# Reshaping a minibinder against Babesia proteasome assembly chaperone 4

A lone tryptophan sits on a β-strand of proteasome assembly chaperone 4 from Babesia, within a run of hydrophobic residues. This protein was the target for a helical minibinder of 83 residues.

Target sequence: MEVHKASFSVYDKTLNVMSVELKSGVYIWVGDESLTFQDLHCGFPNTTIQGEDTLGTTLIGDLDAISSDISKALAKKLNIPVFLSLNYDETDCTVQSVLQQELMDTIINMYPQYVKT

Starting binder: DDFEPKLIMKIKKRLDELQDKYKKGGFSKSILEFFIDLLEKLIDILEELLEEEEDEEEAKFIASLLKIFKILHKDVVKILKKQ

In silico complex, binder last:
Amino acid sequence: MEVHKASFSVYDKTLNVMSVELKSGVYIWVGDESLTFQDLHCGFPNTTIQGEDTLGTTLIGDLDAISSDISKALAKKLNIPVFLSLNYDETDCTVQSVLQQELMDTIINMYPQYVKT
Amino acid sequence: DDFEPKLIMKIKKRLDELQDKYKKGGFSKSILEFFIDLLEKLIDILEELLEEEEDEEEAKFIASLLKIFKILHKDVVKILKKQ
């Protein structure tokens, strides 16, 4: 099965997830009912590259976006490349931390077969 | 049309940076080939999903993603071919 859907909450905001499973990686879209697209970041599991900053790249959007960090964390956890589009504007660090935790948990539950033991 | 000139320029800038990392040993040729393969599979799956989607707003969304990924795929392939 190649397409997965889920949702999670950050305080009183509900975000939807659509993920496309590829044999060699995953694409993850996160957003609300507006169905927007504002960025695309790729994280890679580090097996050959020195320096943690080289484990990902921003394809579309700002280099400072939280989605860059999340894509890297997900790729490391799942040990596969992760393409992430995160369509939620939030600057509060506490809200961003909850967002990252909830999204990580959601994706881990969606792809338990990839999670390293 | 669906993409502003600003978005197209951002994509081009990021691909130029990817090519620079490749030349400096940040990304190997196998990573670029892997990237192209992921994009091809993603495009194929999204095209199948678009054919099955009954909701007009979801279909428009999937179609817009396809346009973005097809542009990205084309430009990454060009980077690989210049090697």
């Amino acid at each position: 099965m190649e397409v997965h859907k889920a949702s999670f909450s950050v305080y009183d905001k509900t975000l939807n997830v659509m993920s496309v499973e590829l044999k060699s990686g995953v694409y993850i879209w996160v957003g609300d009912e507006s169905l927007t697209f504002q960025d695309l970041h790729c994280g890679f599991p580090n097996t050959t590259i020195q320096g943690e900053d080289t484990l990902g790249t921003t394809l579309i959007g700002d280099l400072d976006a939280i989605s860059s960090d999340i894509s890297k964390a997900l790729a490391k956890k799942l040990n596969i490349p992760v393409f992430l589009s995160l369509n939620y504007d939030e600057t509060d660090c506490t809200v961003q931390s909850v967002l990252q935790q909830e999204l990580m948990d959601t994706i881990i539950n969606m792809y338990p077969q990839y999670v390293k033991t | 049309d669906d993409f502003e000139p600003k978005l197209i320029m951002k994509i081009k800038k990021r691909l130029d940076e990817l090519q620079d990392k490749y030349k400096k040993g940040g990304f190997s040729k196998s990573i670029l080939e892997f990237f192209i393969d992921l994009l091809e599979k993603l495009i194929d799956i999204l095209e199948e999903l678009l054919e099955e989607e009954e909701d007009e707003e979801e279909a428009k969304f999937i179609a817009s993603l396809l346009k973005i990924f097809k542009i990205l795929h084309k430009d990454v392939v060009k980077i690989l071919k210049k090697q």

All structures and binding outcomes here came from computation, and none was measured. Each variant carried one substitution and was compared with the template, meaning the best design up to that point.

## L65→F

The first substitution put an aromatic ring in place of L65, in the binder's third helix. The starting design had no reliable placement on the target, so the leucine had no assignable partners. Under L65→F, predicted affinity moved downward. The variant could not be placed reliably either, which left the decline unexplained.

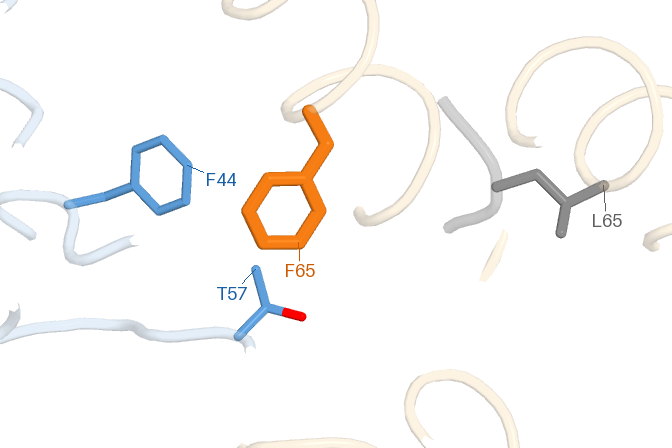
L65→F near target F44 and T57, with the old binder laid onto the new pose, the old side chain in gray, the new one in orange and target residues in blue. Throughout, dashed lines are the polar contacts of just the one model drawn; the text follows the consensus of the predictions, so the two can differ.

## G26→L

Binder G26, in the loop between the first two helices, likewise had no known contacts. When G26→L was introduced, the modelled complex was about as tight as before. The leucine found no consistent partner, suggesting that its added hydrophobic surface went unused.

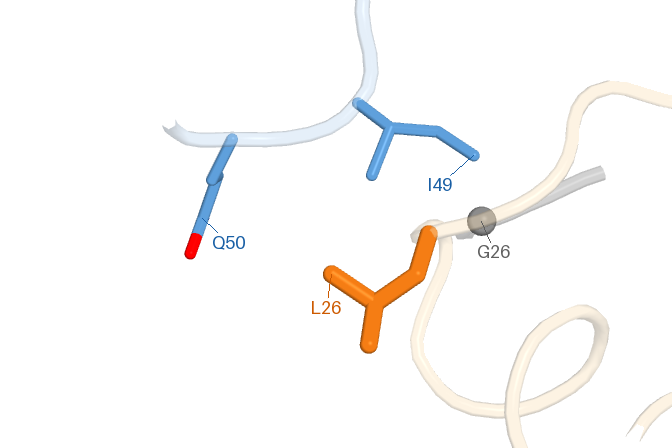
G26→L with target I49 and Q50.

## F69→P

Proline replaced F69, a residue of the binder's third helix whose contacts were also undefined. F69→P made predicted binding weaker, and the binder's placement stayed uncertain. Proline lacks the backbone amide hydrogen that helical hydrogen bonding needs, so it may have disturbed the helix as well as removing a large hydrophobic group.

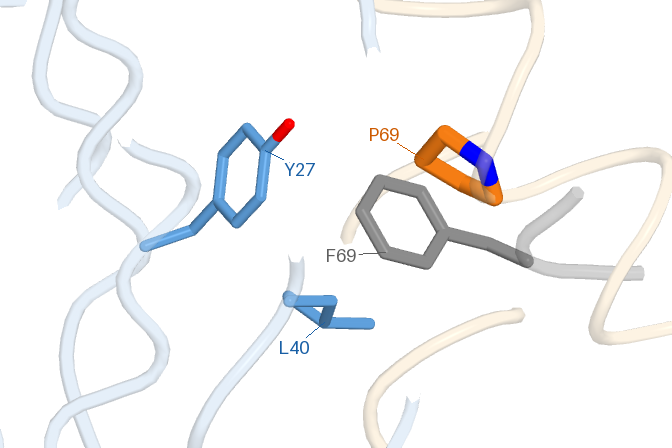
F69→P with target Y27 and L40.

## R14→E

This substitution reversed the charge of R14, in the binder's first helix, where no target partner could be assigned. The bottom line on R14→E was poorer predicted binding. No dependable arrangement of the complex emerged, so contacts could not account for the result.

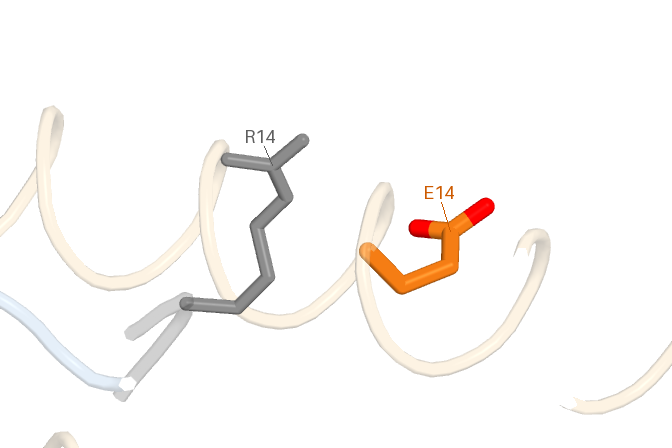
R14→E, with the old binder laid onto the new pose and no target residue close enough to draw.

## F69→D

Binder F69, still without defined partners, was next exchanged for a small acidic residue. Variant F69→D was predicted to lower affinity, and it too lacked a settled position. Aspartate and proline both remove the aromatic ring and both suit helices poorly, so either effect could underlie their shared result.

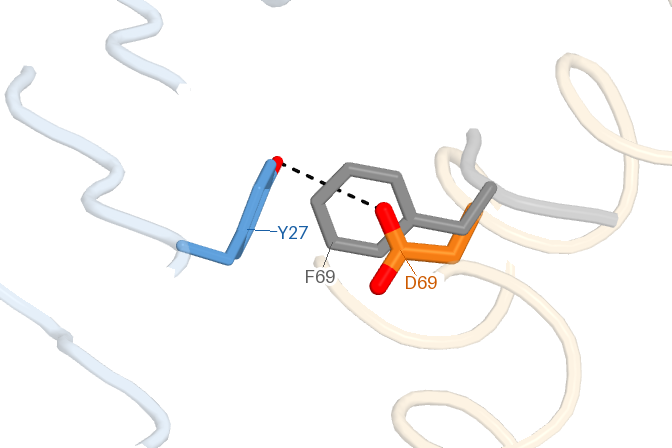
F69→D near target Y27, with the old binder superimposed on the new pose.

## L38→E

In the binder's second helix, L38 had no established contacts and was replaced by a charged glutamate. The effect of L38→E on computed binding was strongly favorable, and this variant became the template.

The binder now took up a defined position. E38 lay against target L22, K23, S24 and F83, and formed hydrogen bonds to the backbone of the loop residues K23, S24 and G25. A loop that turns successive amide groups toward one spot can cradle a carboxylate, whereas leucine cannot accept hydrogen bonds through its side chain. Because such bonds are directional, they probably helped fix the orientation of the whole binder.

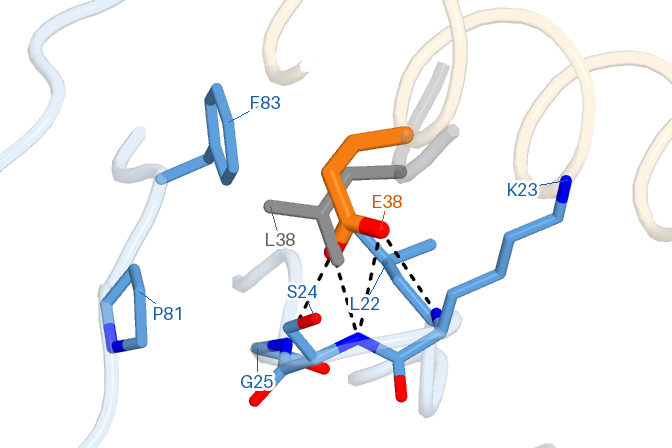
L38→E with target L22, K23, S24, G25, P81 and F83.

## E4→Y

On the template carrying E38, tyrosine replaced E4, which lay early in the binder's first helix and made no lasting contact with the target. Under E4→Y, predicted affinity moved sharply downward. The tyrosine made no lasting contact either, so the interface offered no explanation. Acidic residues often stabilize the start of a helix, and that support may have been lost.

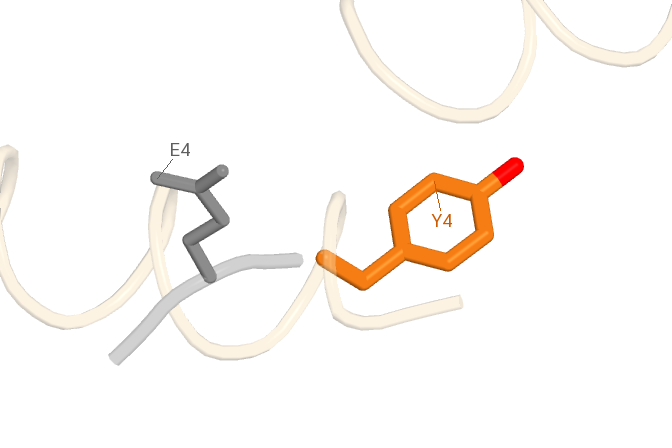
E4→Y, with the old binder laid onto the new pose and no target residue within drawing range.

## R14→D

Binder R14 now rested against target T58, L59 and L63 and made a hydrogen bond to the backbone of G61. When R14→D was introduced, the modelled complex was far weaker, and the binder lost its defined placement.

Arginine offers a long stem for packing and a tip that donates hydrogen bonds, while aspartate offers neither. Together with the earlier glutamate result, this suggested that the position needed arginine's reach or donor groups, or tolerated negative charge poorly.

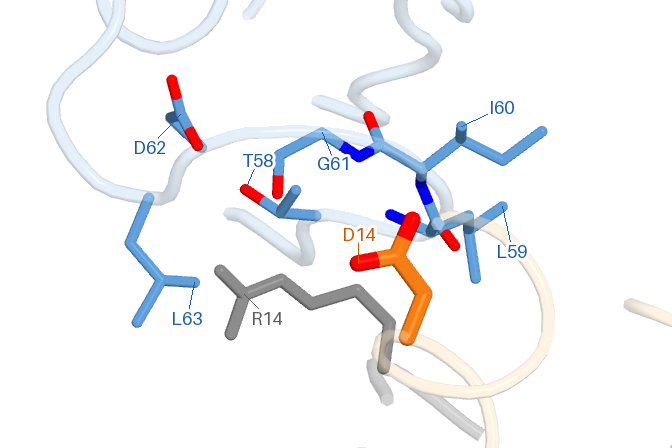
R14→D, with the variant laid onto the earlier design's pose beside target T58, L59, I60, G61, D62 and L63.

## F27→Y

F27, in the binder's loop, leaned on target T57, and tyrosine added a hydroxyl to its ring. F27→Y made predicted binding little different, and the template was kept. Y27 preserved the packing and added a hydrogen bond to T57. A new hydrogen bond need not bring a net gain, since both partners usually give up bonds to water to form it.

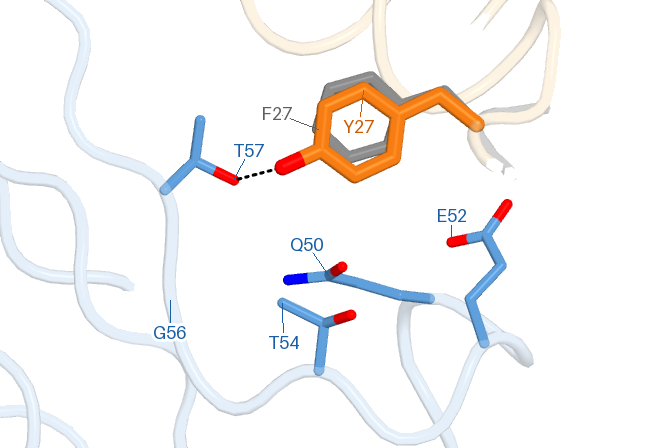
F27→Y with target Q50, E52, T54, G56 and T57.

## I31→T

I31, in the binder's second helix, lay against target Q50 and was changed to the smaller, more polar threonine. For I31→T, the bottom line was essentially unaffected binding in the model. T31 only grazed target F44, which suggested that the contact with Q50 had contributed little in this template.

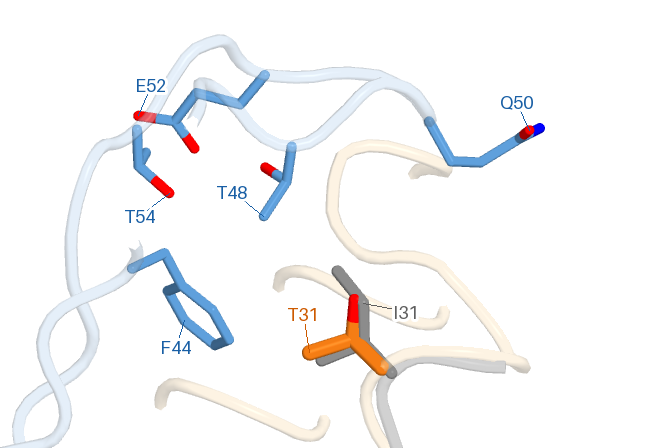
I31→T with target F44, T48, Q50, E52 and T54.

## K10→R

K10, in the binder's first helix, just brushed target G61. Variant K10→R was predicted to preserve affinity and was not carried forward. Arginine kept the positive charge but had no persistent target partner, as might be expected of a conservative exchange at the rim of an interface.

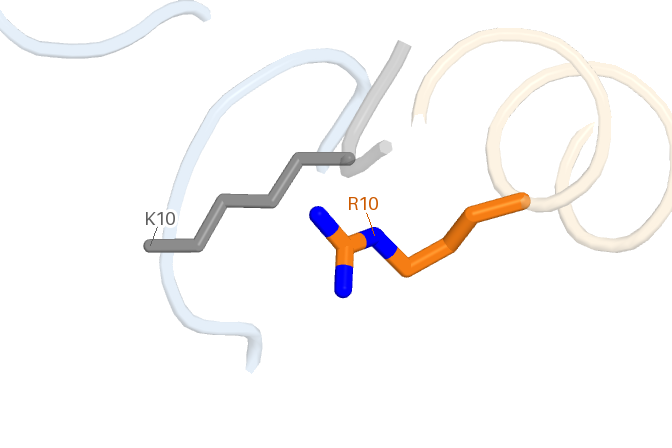
K10→R, with the old binder superimposed on the new pose and no target residue near enough to show.

## F34→L

From the binder's second helix, F34 nestled against target F44, P81 and F83. The computed effect of F34→L on binding was severely detrimental.

L34 still reached F44 but lost P81 and F83. Binder E38 gained a hydrogen bond to target S24, which did not compensate. Hydrophobicity alone was apparently insufficient here: a broad, flat ring can span a patch of aromatic and proline rings that a shorter, branched side chain only partly covers.

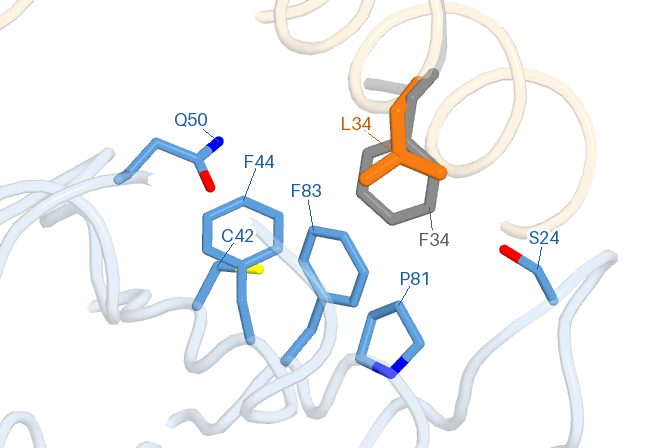
F34→L with target S24, C42, F44, Q50, P81 and F83.

## L49→Q

L49, toward the end of the binder's second helix, touched target V3. Under L49→Q, expected affinity fell steeply. Glutamine still touched V3, so a lost partner was not the cause. A polar amide may have made a poor neighbor for valine, or the leucine may also have helped hold the binder's helices together.

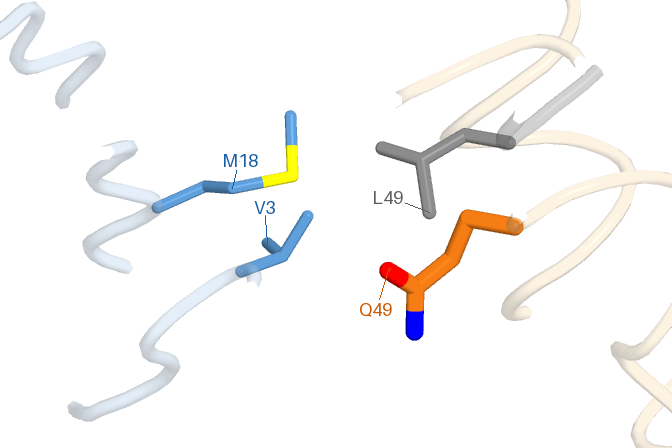
L49→Q with target V3 and M18.

## E58→Y

E58, in the binder's third helix, made only glancing contact with target L35. When E58→Y was introduced, the complex was predicted to be about equally tight, and the template stayed. The tyrosine settled against target K5 and L35, but this extra contact may have been too exposed to matter.

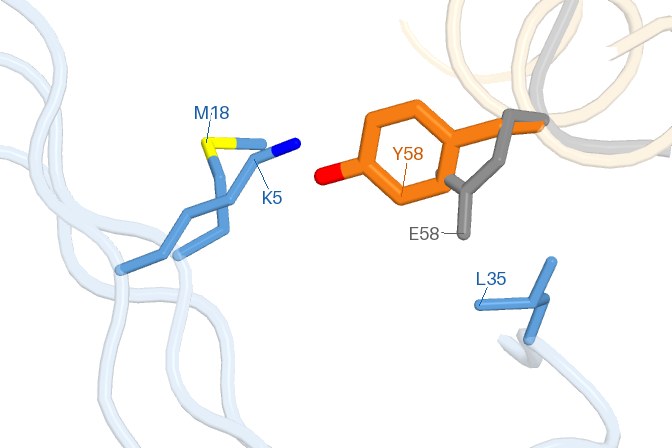
E58→Y with target K5, M18 and L35.

## G26→N

Binder G26 now lightly touched target E52, and asparagine took its place in the loop. G26→N made predicted binding stronger, and the design carrying both N26 and E38 became the template.

N26 itself had no regular contact with the target, but binder I31 gained packing against target F44, so the benefit was probably indirect. Asparagine adopts glycine-like turn conformations more readily than leucine does, while being less flexible than glycine. That could explain why it helped where leucine had been neutral.

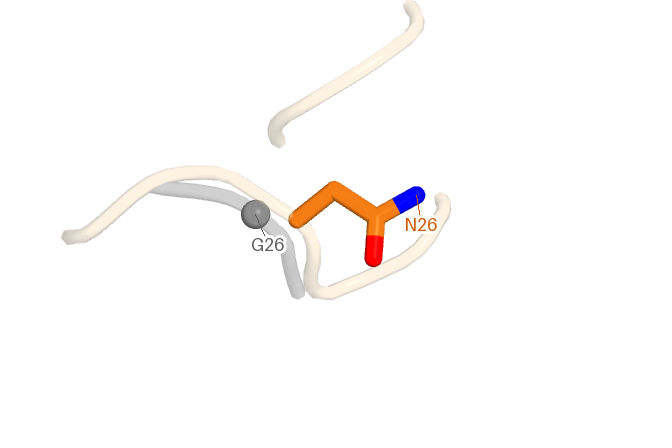
G26→N, with no target residue close enough to draw.

## F27→S

In the new template, the binder's loop residue F27 lay against target D53. The bottom line on F27→S was much poorer predicted binding.

Serine held no stable contact, and the binder shifted on the target. Binder Y22 gained packing on target F44, but binder L7, I11 and R14 lost their packing on target F37, I60 and L59, respectively. Since tyrosine had been tolerated on the previous template, a bulky ring here probably helped keep the first helix seated.

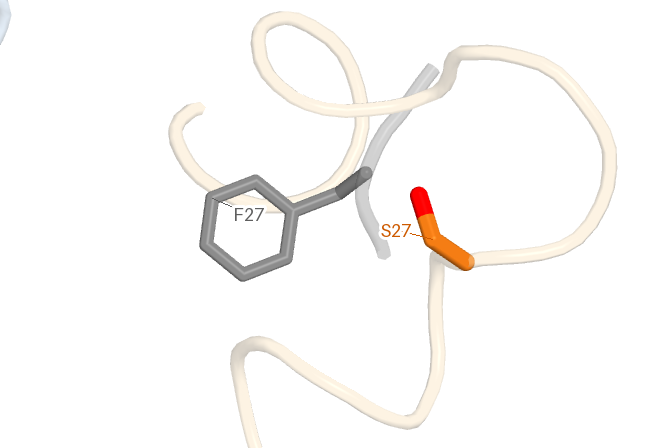
F27→S, with the old binder laid onto the new pose and no target residue within drawing range.

## The resulting design

The best design overall was G26→N + L38→E. Its predicted binding was far better than that of the starting binder, and its interface was modelled with confidence.

Final binder: DDFEPKLIMKIKKRLDELQDKYKKGNFSKSILEFFIDELEKLIDILEELLEEEEDEEEAKFIASLLKIFKILHKDVVKILKKQ

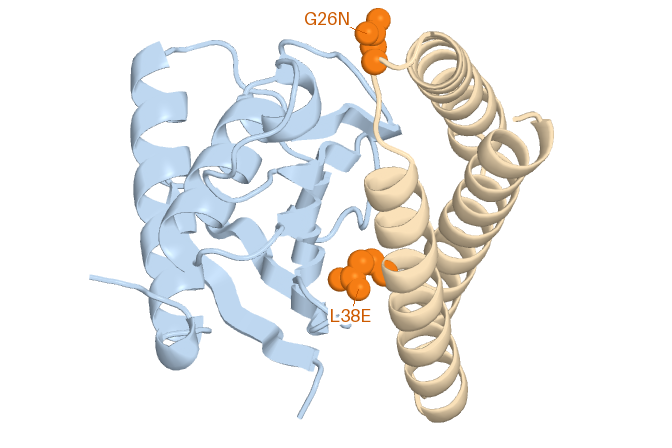
The whole final complex, with the target in pale blue, the binder in pale orange and the side chains from G26→N + L38→E as orange spheres.

## What this target wants from a binder

The predictions favored a hydrophobic face held in place by polar bonds to the target's backbone. The clearest preferences were glutamate at binder position 38, facing the target's K23–G25 loop, and arginine at position 14, reaching target G61. They also favored phenylalanine at 34 against target F44, P81 and F83, an aromatic ring at 27, leucine at 49 and asparagine in the loop at 26.

In the final model, binder F35, L42 and I45 covered target strand residues, while binder L7, L65, I68 and F69 gathered around target F37. Binder F61 met the target's lone tryptophan, W29, and binder K21 and K41 formed salt bridges with target D53 and E2, respectively. Of these binder positions, only 65 and 69 were varied, both on the starting design, and the original residues fared better.

The predictions argued against acidic residues at binder position 14, smaller replacements for the rings at 27 and 34, glutamine at 49, phenylalanine at 65, and proline or aspartate at 69. Added contacts at 27 and 58 brought no computed gain, whereas tyrosine at 4 was costly without any lasting target contact. Overall, the predictions favored preserving the backbone bonds, the aromatic packing and the residues that may shape the binder itself over adding contacts at the edges.